Side-chain replacements in a minibinder against nuclear transport factor 2

The target was nuclear transport factor 2 from the fungus Glarea lozoyensis, modelled with this sequence: MATHDYAELARQFTQAYYEFLNGDVYKLAGVYRDNSMLTFESDSFLGASSIVEHYNKQKVEGKVVVPATQDAQPSNDQGGVIVLVTGLIEIHTPDEVQSFKFSQVFQLLQDAQGFFVFNDVFKLVYG

Its site comprised a hydrophobic patch formed by helices and a neighbouring strand, bordered by polar residues and the N-terminal loop. The 64-residue binder began as: SPEEEAVAFAPVIFTIIRVLADSELDEEEKRREIEEIIERYRERYGDEPADEVEEFVEKLLRSR

Folding the sequences together gives this model.
């Protein structure tokens, strides 16, 4: 992993992840494991089912999560990758668009079933 | 089954992303590895699911 193009990895991961998140969120069940953890605004969710169920509950009509920046680097010496994303959550109504800043950190690991999200930390940013 | 395909799609895309980011592979080696990944997916899930993977990968490549 020391020889990966982390800028491209970050861009492509971010493009794919948020496309799934904004679309059929249940497709993400395959990229988490039973020991994956999400911390979402200080609330913790353990395991693929709990994490995806939470993201499903976060879907609101007119809401889209729009990544703006992304960076990645090794998270360990065994091929792990940490990815930091910043961007906007936009909520579109007939009258207006409201937006909220967010940051999200992923730790990606590799196992026999492939590349997956081990840690996921999401937080709104207020200034 | 459709349910099995749904949970397999994102993982195969993540695997392909990792190959694309591998700096130790030249472009021909990446192409060969990605073709092998998609062919195994086709063998397991059929032509239409594999075509969807190819379309998604093409989209990723256009954004490079």
């Amino acid at each position: 992993m020391a020889t990966h193009d982390y800028a491209e990895l970050a861009r492509q991961f971010t493009q794919a992840y948020y496309e799934f998140l904004n679309g059929d969120v249940y497709k993400l069940a395959g990229v988490y494991r039973d020991n994956s953890m999400l911390t979402f605004e200080s609330d913790s969710f353990l395991g693929a089912s709990s994490i995806v169920e939470h993201y499903n509950k976060q879907k609101v009509e007119g809401k889209v999560v729009v990544p703006a920046t992304q960076d990645a680097q090794p998270s360990n010496d065994q091929g792990g990758v940490i990815v930091l994303v910043t961007g906007l959550i936009e909520i579109h109504t007939p009258d207006e668009v409201q937006s909220f800043k967010f940051s999200q950190v992923f730790q990606l690991l590799q196992d026999a079933q492939g590349f997956f999200v081990f840690n996921d930390v999401f937080k709104l940013v207020y200034g | 089954s459709p349910e099995e395909e749904a949970v397999a799609f994102a993982p195969v895309i993540f695997t392909i992303i990792r190959v694309l980011a591998d700096s130790e592979l030249d472009e021909e080696e990446k192409r060969r590895e990605i073709e092998e990944i998609i062919e195994r997916y086709r063998e397991r899930y059929g032509d239409e699911p594999a075509d969807e993977v190819e379309e998604f990968v093409e989209k990723l490549l256009r954004s490079r």

The binder's first helix lay across target L9, F13, F20, V31 and F115, the following loop met the N-terminal segment, and the third helix reached target Q15 and E19. All structures and effects described here were computed, and none was confirmed by experiment.

Round 1 made the replacement A10G in the first helix, where alanine rested against target F20. The change was predicted to be damaging. Glycine formed a backbone hydrogen bond with target K27 but left F20, and losing the methyl group probably cost both packing and helix stability. The starting design remained the current lead.

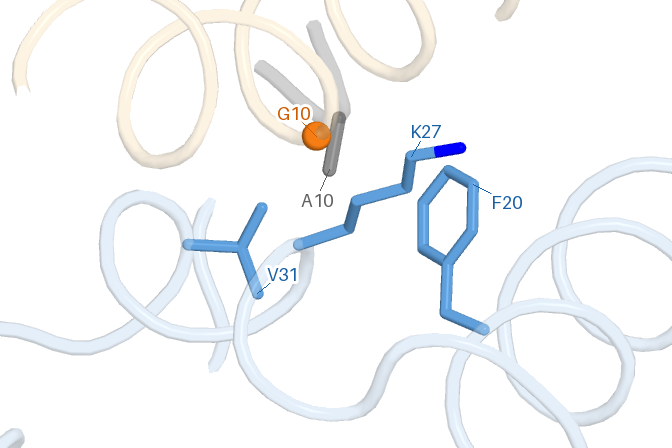
A10G with target F20, K27 and V31, showing the old side chain in gray, the new residue in orange and the target in blue. In every panel, a dashed line is a polar contact in that particular model; the text follows the consensus of the predictions, so the two can differ.

Round 2 combined V7A, R18E and S23R. Binder V7 grazed target Y26, A29 and G30, R18 hydrogen-bonded to G79 and Q110 beside F115, and S23 bonded to T3. Predicted to be advantageous, the combination became the current lead. E18 kept the Q110 bond, while R23 lay along target T3 to D5 and bonded to the backbone of A2 and T3. This broader loop contact may have helped, although no replacement was isolated.

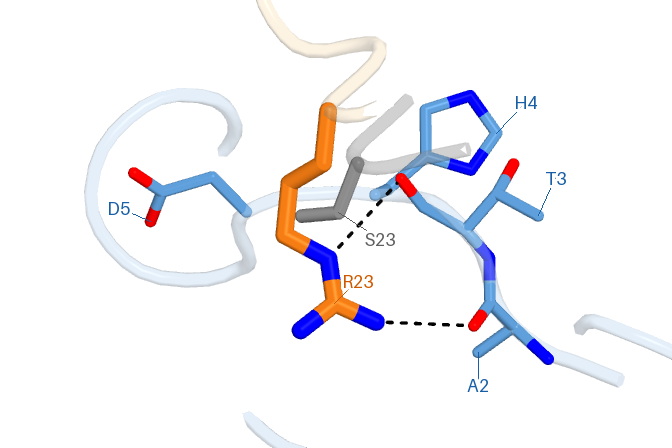
S23R beside target A2, T3, H4 and D5.

In round 3, I17L altered a first-helix residue touching target Q12, and S63R a third-helix residue hydrogen-bonded to target Q15. The pair was predicted to be strongly deleterious and was dropped. Leucine still met Q12 and arginine gained a salt bridge with target E19, so the contacts offered no clear explanation.

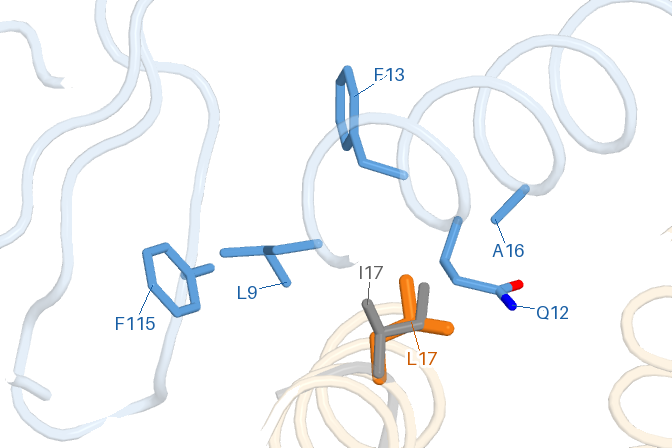
I17L among target L9, Q12, F13, A16 and F115.

Round 4 introduced F14M and V57A. Binder F14 sat against target F13, F20, V31 and F115, whereas V57 had no persistent contact. Together they were predicted to be beneficial, and both were kept. Methionine retained F13, V31 and F115, and A57 stayed out of the interface. A flexible nonpolar chain may fit this patch better than a rigid ring, though an effect of V57A within the binder could not be excluded.

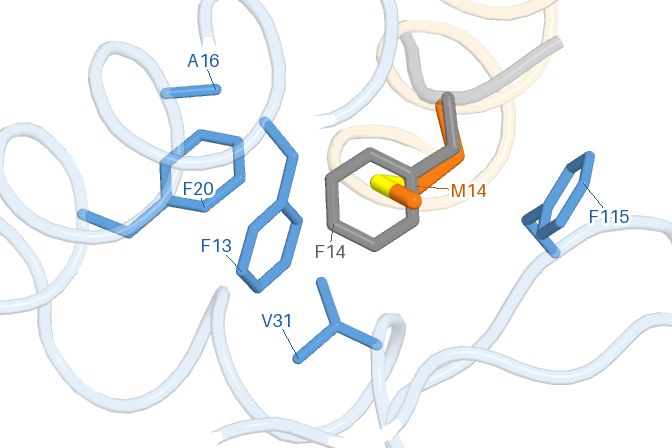
F14M with target F13, A16, F20, V31 and F115.

Round 5 paired A7M, at a residue skimming target G30, with M14K, at the methionine facing target F13, V31 and F115. This variant was predicted to be severely damaging and was discarded. M7 found no lasting partner. K14 bonded to the backbone of target G30 and F115 but left F13 and lay near target R33, suggesting a penalty for placing a charge in nonpolar surroundings close to a like charge.

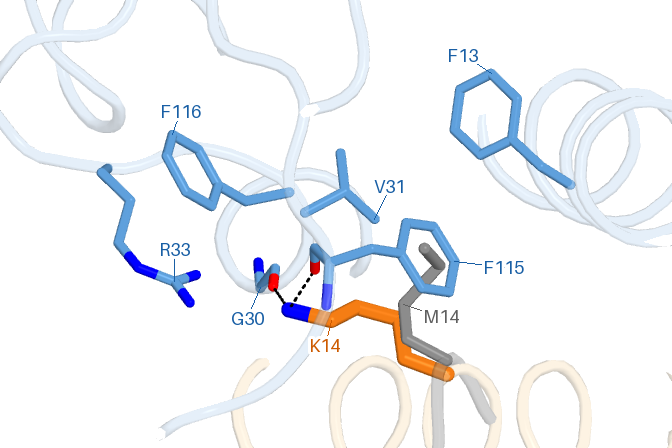
M14K with target F13, G30, V31, R33, F115 and F116.

Round 6 tested E18F and A21Y. Binder E18 contacted target G114 and F115, while A21 nestled against H4, E8 and L9. The prediction was strongly deleterious, leaving the current lead unchanged. F18 reached target L9, V81 and L108, and Y21 hydrogen-bonded to Q12, but the salt bridge from binder E52 to target K27 disappeared. The bulky rings may have shifted the binder's seating despite their added contacts.

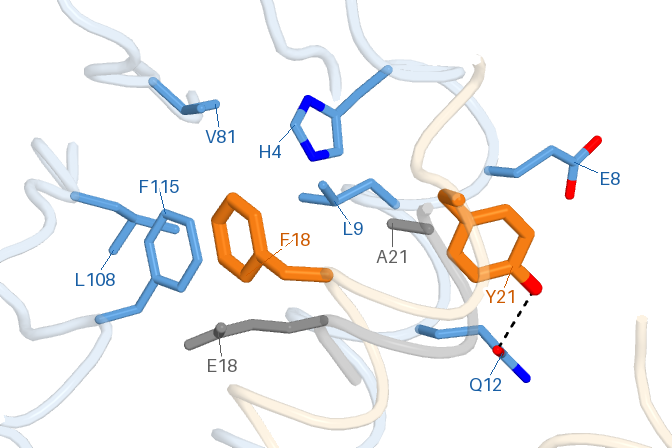
A21Y and E18F with target H4, E8, L9, Q12, V81, L108 and F115.

In round 7, P11A replaced a first-helix proline lying against target G30. This single replacement was predicted to be advantageous and entered the current lead. Alanine only brushed G30, but binder A6 now met target Y26 and K27, and binder A7 met A29. Because proline cannot donate a helical hydrogen bond, its removal plausibly let the preceding turn settle against the target.

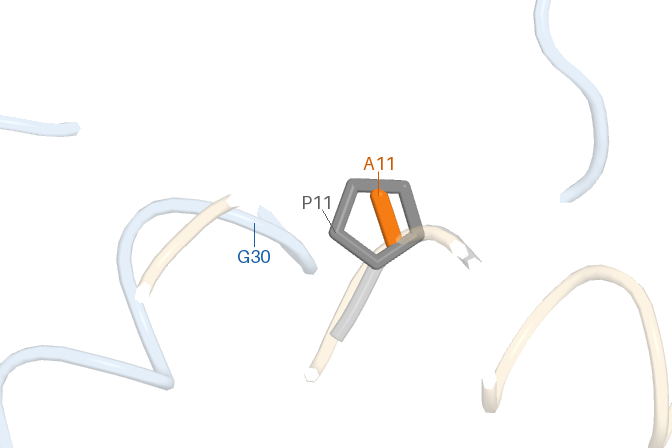
P11A beside target G30.

Round 8 tried M14E, again at the methionine contacting target F13, V31 and F115. It was predicted to be highly damaging and was not retained. Like lysine, glutamate kept V31 and F115 but lost F13. With variants of either charge faring badly, the cost of stripping water from a charged group seemed the likeliest common cause.

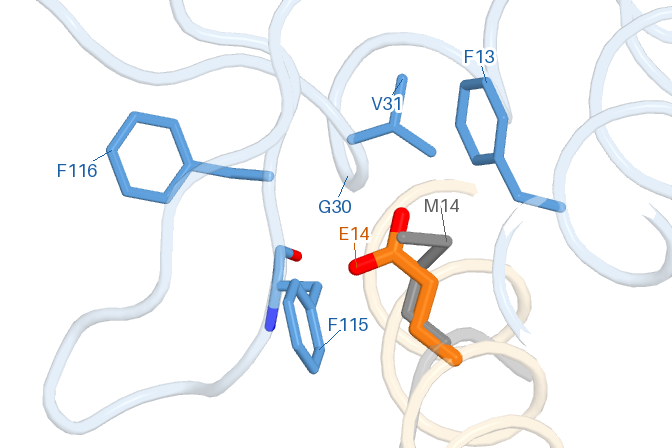
M14E among target F13, G30, V31, F115 and F116.

Round 9 brought together A21T and R64E. Binder A21 touched target H4, E8 and L9, and the terminal R64 formed a salt bridge with E8. The pair was predicted to be neutral, so the current lead stood. Threonine preserved the backbone bond to target D5, while E64 gave up the salt bridge and only grazed R11. That bridge appeared dispensable, unless gains elsewhere, such as binder M14 reaching target F116, compensated.

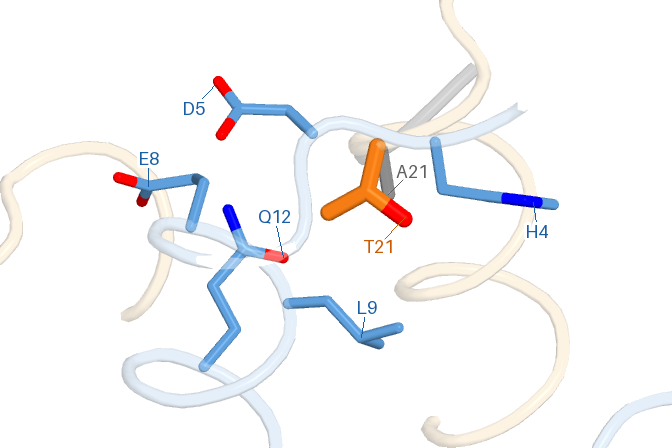
A21T with target H4, D5, E8, L9 and Q12.

Round 10 applied R23N and R64H to the arginines contacting target A2 to D5 and target E8, respectively. These were predicted to be tolerated, without gain, and were not adopted. Asparagine kept the backbone pairing with target T3 and bonded to A2 and H4, while histidine hydrogen-bonded to E8. A shorter polar residue thus seemed able to serve in the binder's loop.

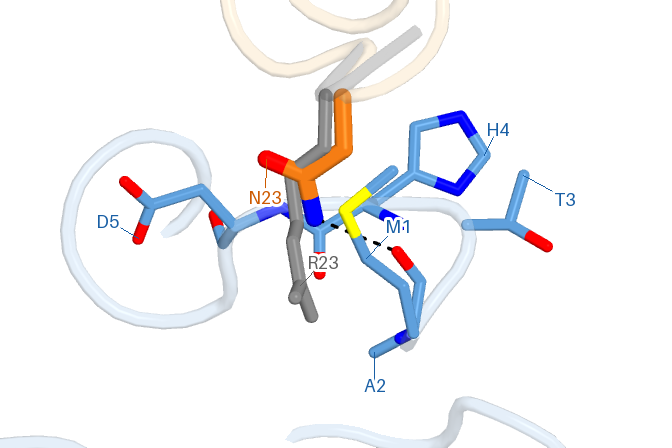
R23N alongside target M1, A2, T3, H4 and D5.

Round 11 examined S63R alone, replacing the serine bonded to target Q15. Its predicted effect was neutral, and serine stayed. Arginine leaned on Q15 without the E19 salt bridge seen in round 3. This pointed to I17L as the likelier cause of that earlier loss, perhaps through altered side-chain branching, although the current lead had changed in between.

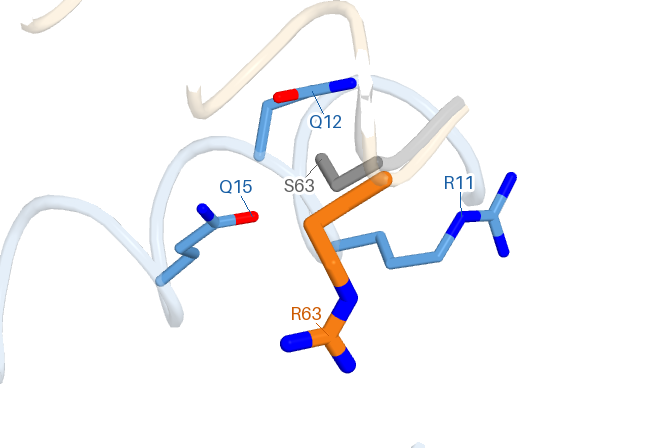
S63R near target R11, Q12 and Q15.

In round 12, I13W changed a residue resting on target F20, and R23L the arginine running along target A2 to D5. The result was predicted to be severely deleterious and was set aside. Tryptophan reached target F13, A16 and V31, while binder A10 lost its contact with F20. Leucine kept the loop packing but lost the hydrogen bond to A2. Crowding by the ring, the missing bond or both could have been responsible.

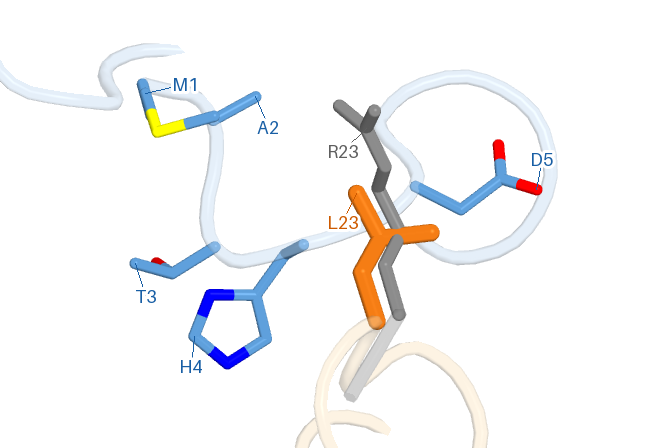
R23L alongside target M1, A2, T3, H4 and D5.

Round 13 made S63A, removing the hydroxyl that bonded to target Q15. The replacement was predicted to be tolerated but brought no advance on the current lead. Alanine bonded to target R11 through its backbone. Since serine, arginine and alanine fared alike, this side chain probably contributed little.

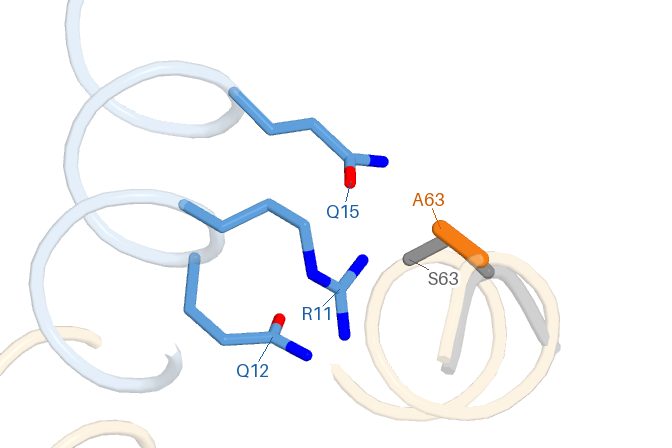
S63A near target R11, Q12 and Q15.

Round 14 combined F9Y, E24S and F56Y. Binder F9 touched target F20 and K27, E24 skimmed T3, and F56 covered A16, E19 and F20. The set was predicted to be neutral and was not carried forward. Y9 and S24 kept the same partners, while Y56 exchanged F20 packing for a hydrogen bond to E19. The added hydroxyls may have been accommodated because both rings lay near the polar rim.

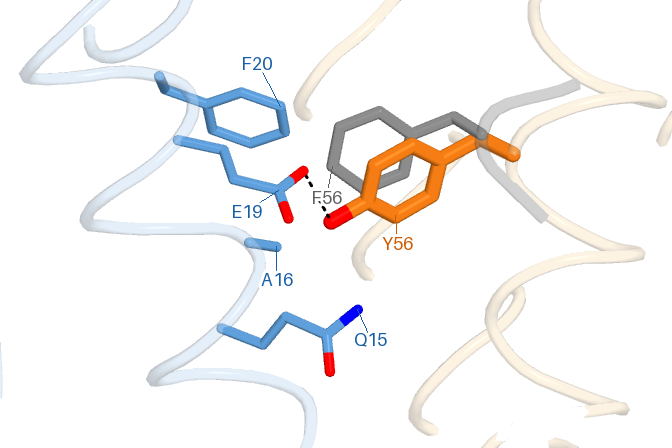
F56Y with target Q15, A16, E19 and F20.

Round 15 tested A10S and E18I. Binder A10 fitted against target F20, K27 and G30, and E18 touched H4 and F115 while bonding to Q110. Predicted to be damaging, the pair was dropped. Serine added bonds to the backbone of target K27 and G30, but isoleucine lost Q110, and binder I17 and A21 lost some packing. Burying a hydroxyl or loosening this end of the helix might explain the result.

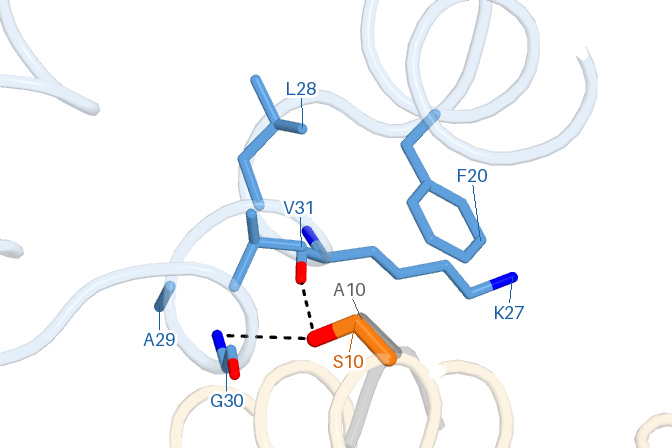
A10S with target F20 and K27 through V31.

Round 16 introduced A7Y, A11V and L60D, at residues that touched target A29, grazed G30 and rested on Q15, respectively. The combination was predicted to be deleterious and was not kept. Tyrosine bonded to target Q113 and valine sat against G30, but aspartate lay near target E19, and the salt bridges of binder K59 and R64 were lost. Repulsion between the acids was a plausible cause, though not an isolated one.

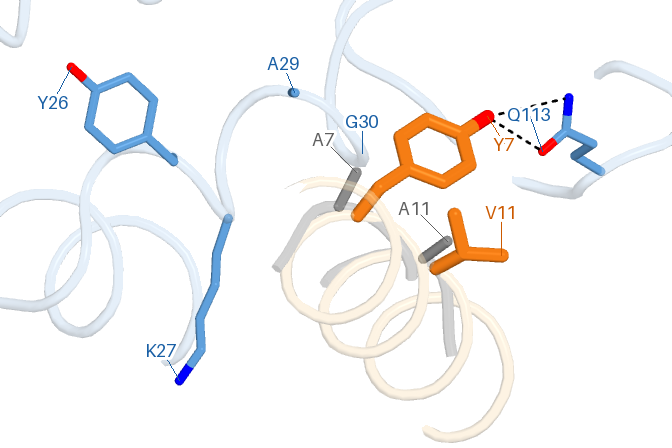
A7Y and A11V with target Y26, K27, A29, G30 and Q113.

The best design overall emerged from round 7 and carried V7A, P11A, F14M, R18E, S23R and V57A. Together these were predicted to be strongly advantageous over the start, with a confidently modelled interface. Its sequence was: SPEEEAAAFAAVIMTIIEVLADRELDEEEKRREIEEIIERYRERYGDEPADEVEEFAEKLLRSR

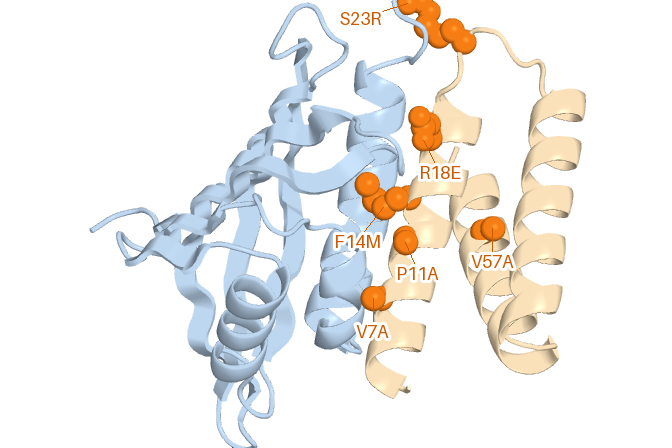
The whole final complex, with the target in pale blue, the binder in pale orange and side chains differing from the start as orange spheres.

The predictions favored a binder whose first helix carried the interface with nonpolar side chains of modest size: alanine at 10 and isoleucine at 13 against target F20, methionine at 14 against F13, V31 and F115, isoleucine at 17 against L9 and Q12, and a small residue at 21 beside D5. They preferred alanine to proline at 11. The favored designs also had glutamate at 18 near target Q110, a side-chain hydrogen-bond donor at 23 for the N-terminal backbone, and an aromatic ring at 56 over A16 and E19. Binder positions 63 and 64 were permissive.

The clearest things to avoid were charge at binder position 14 and glycine at 10. Combined replacements argued, less certainly, against large rings at 13, 18 and 21, leucine at 17 or 23, serine at 10 together with isoleucine at 18, and an acid at 60 facing target E19.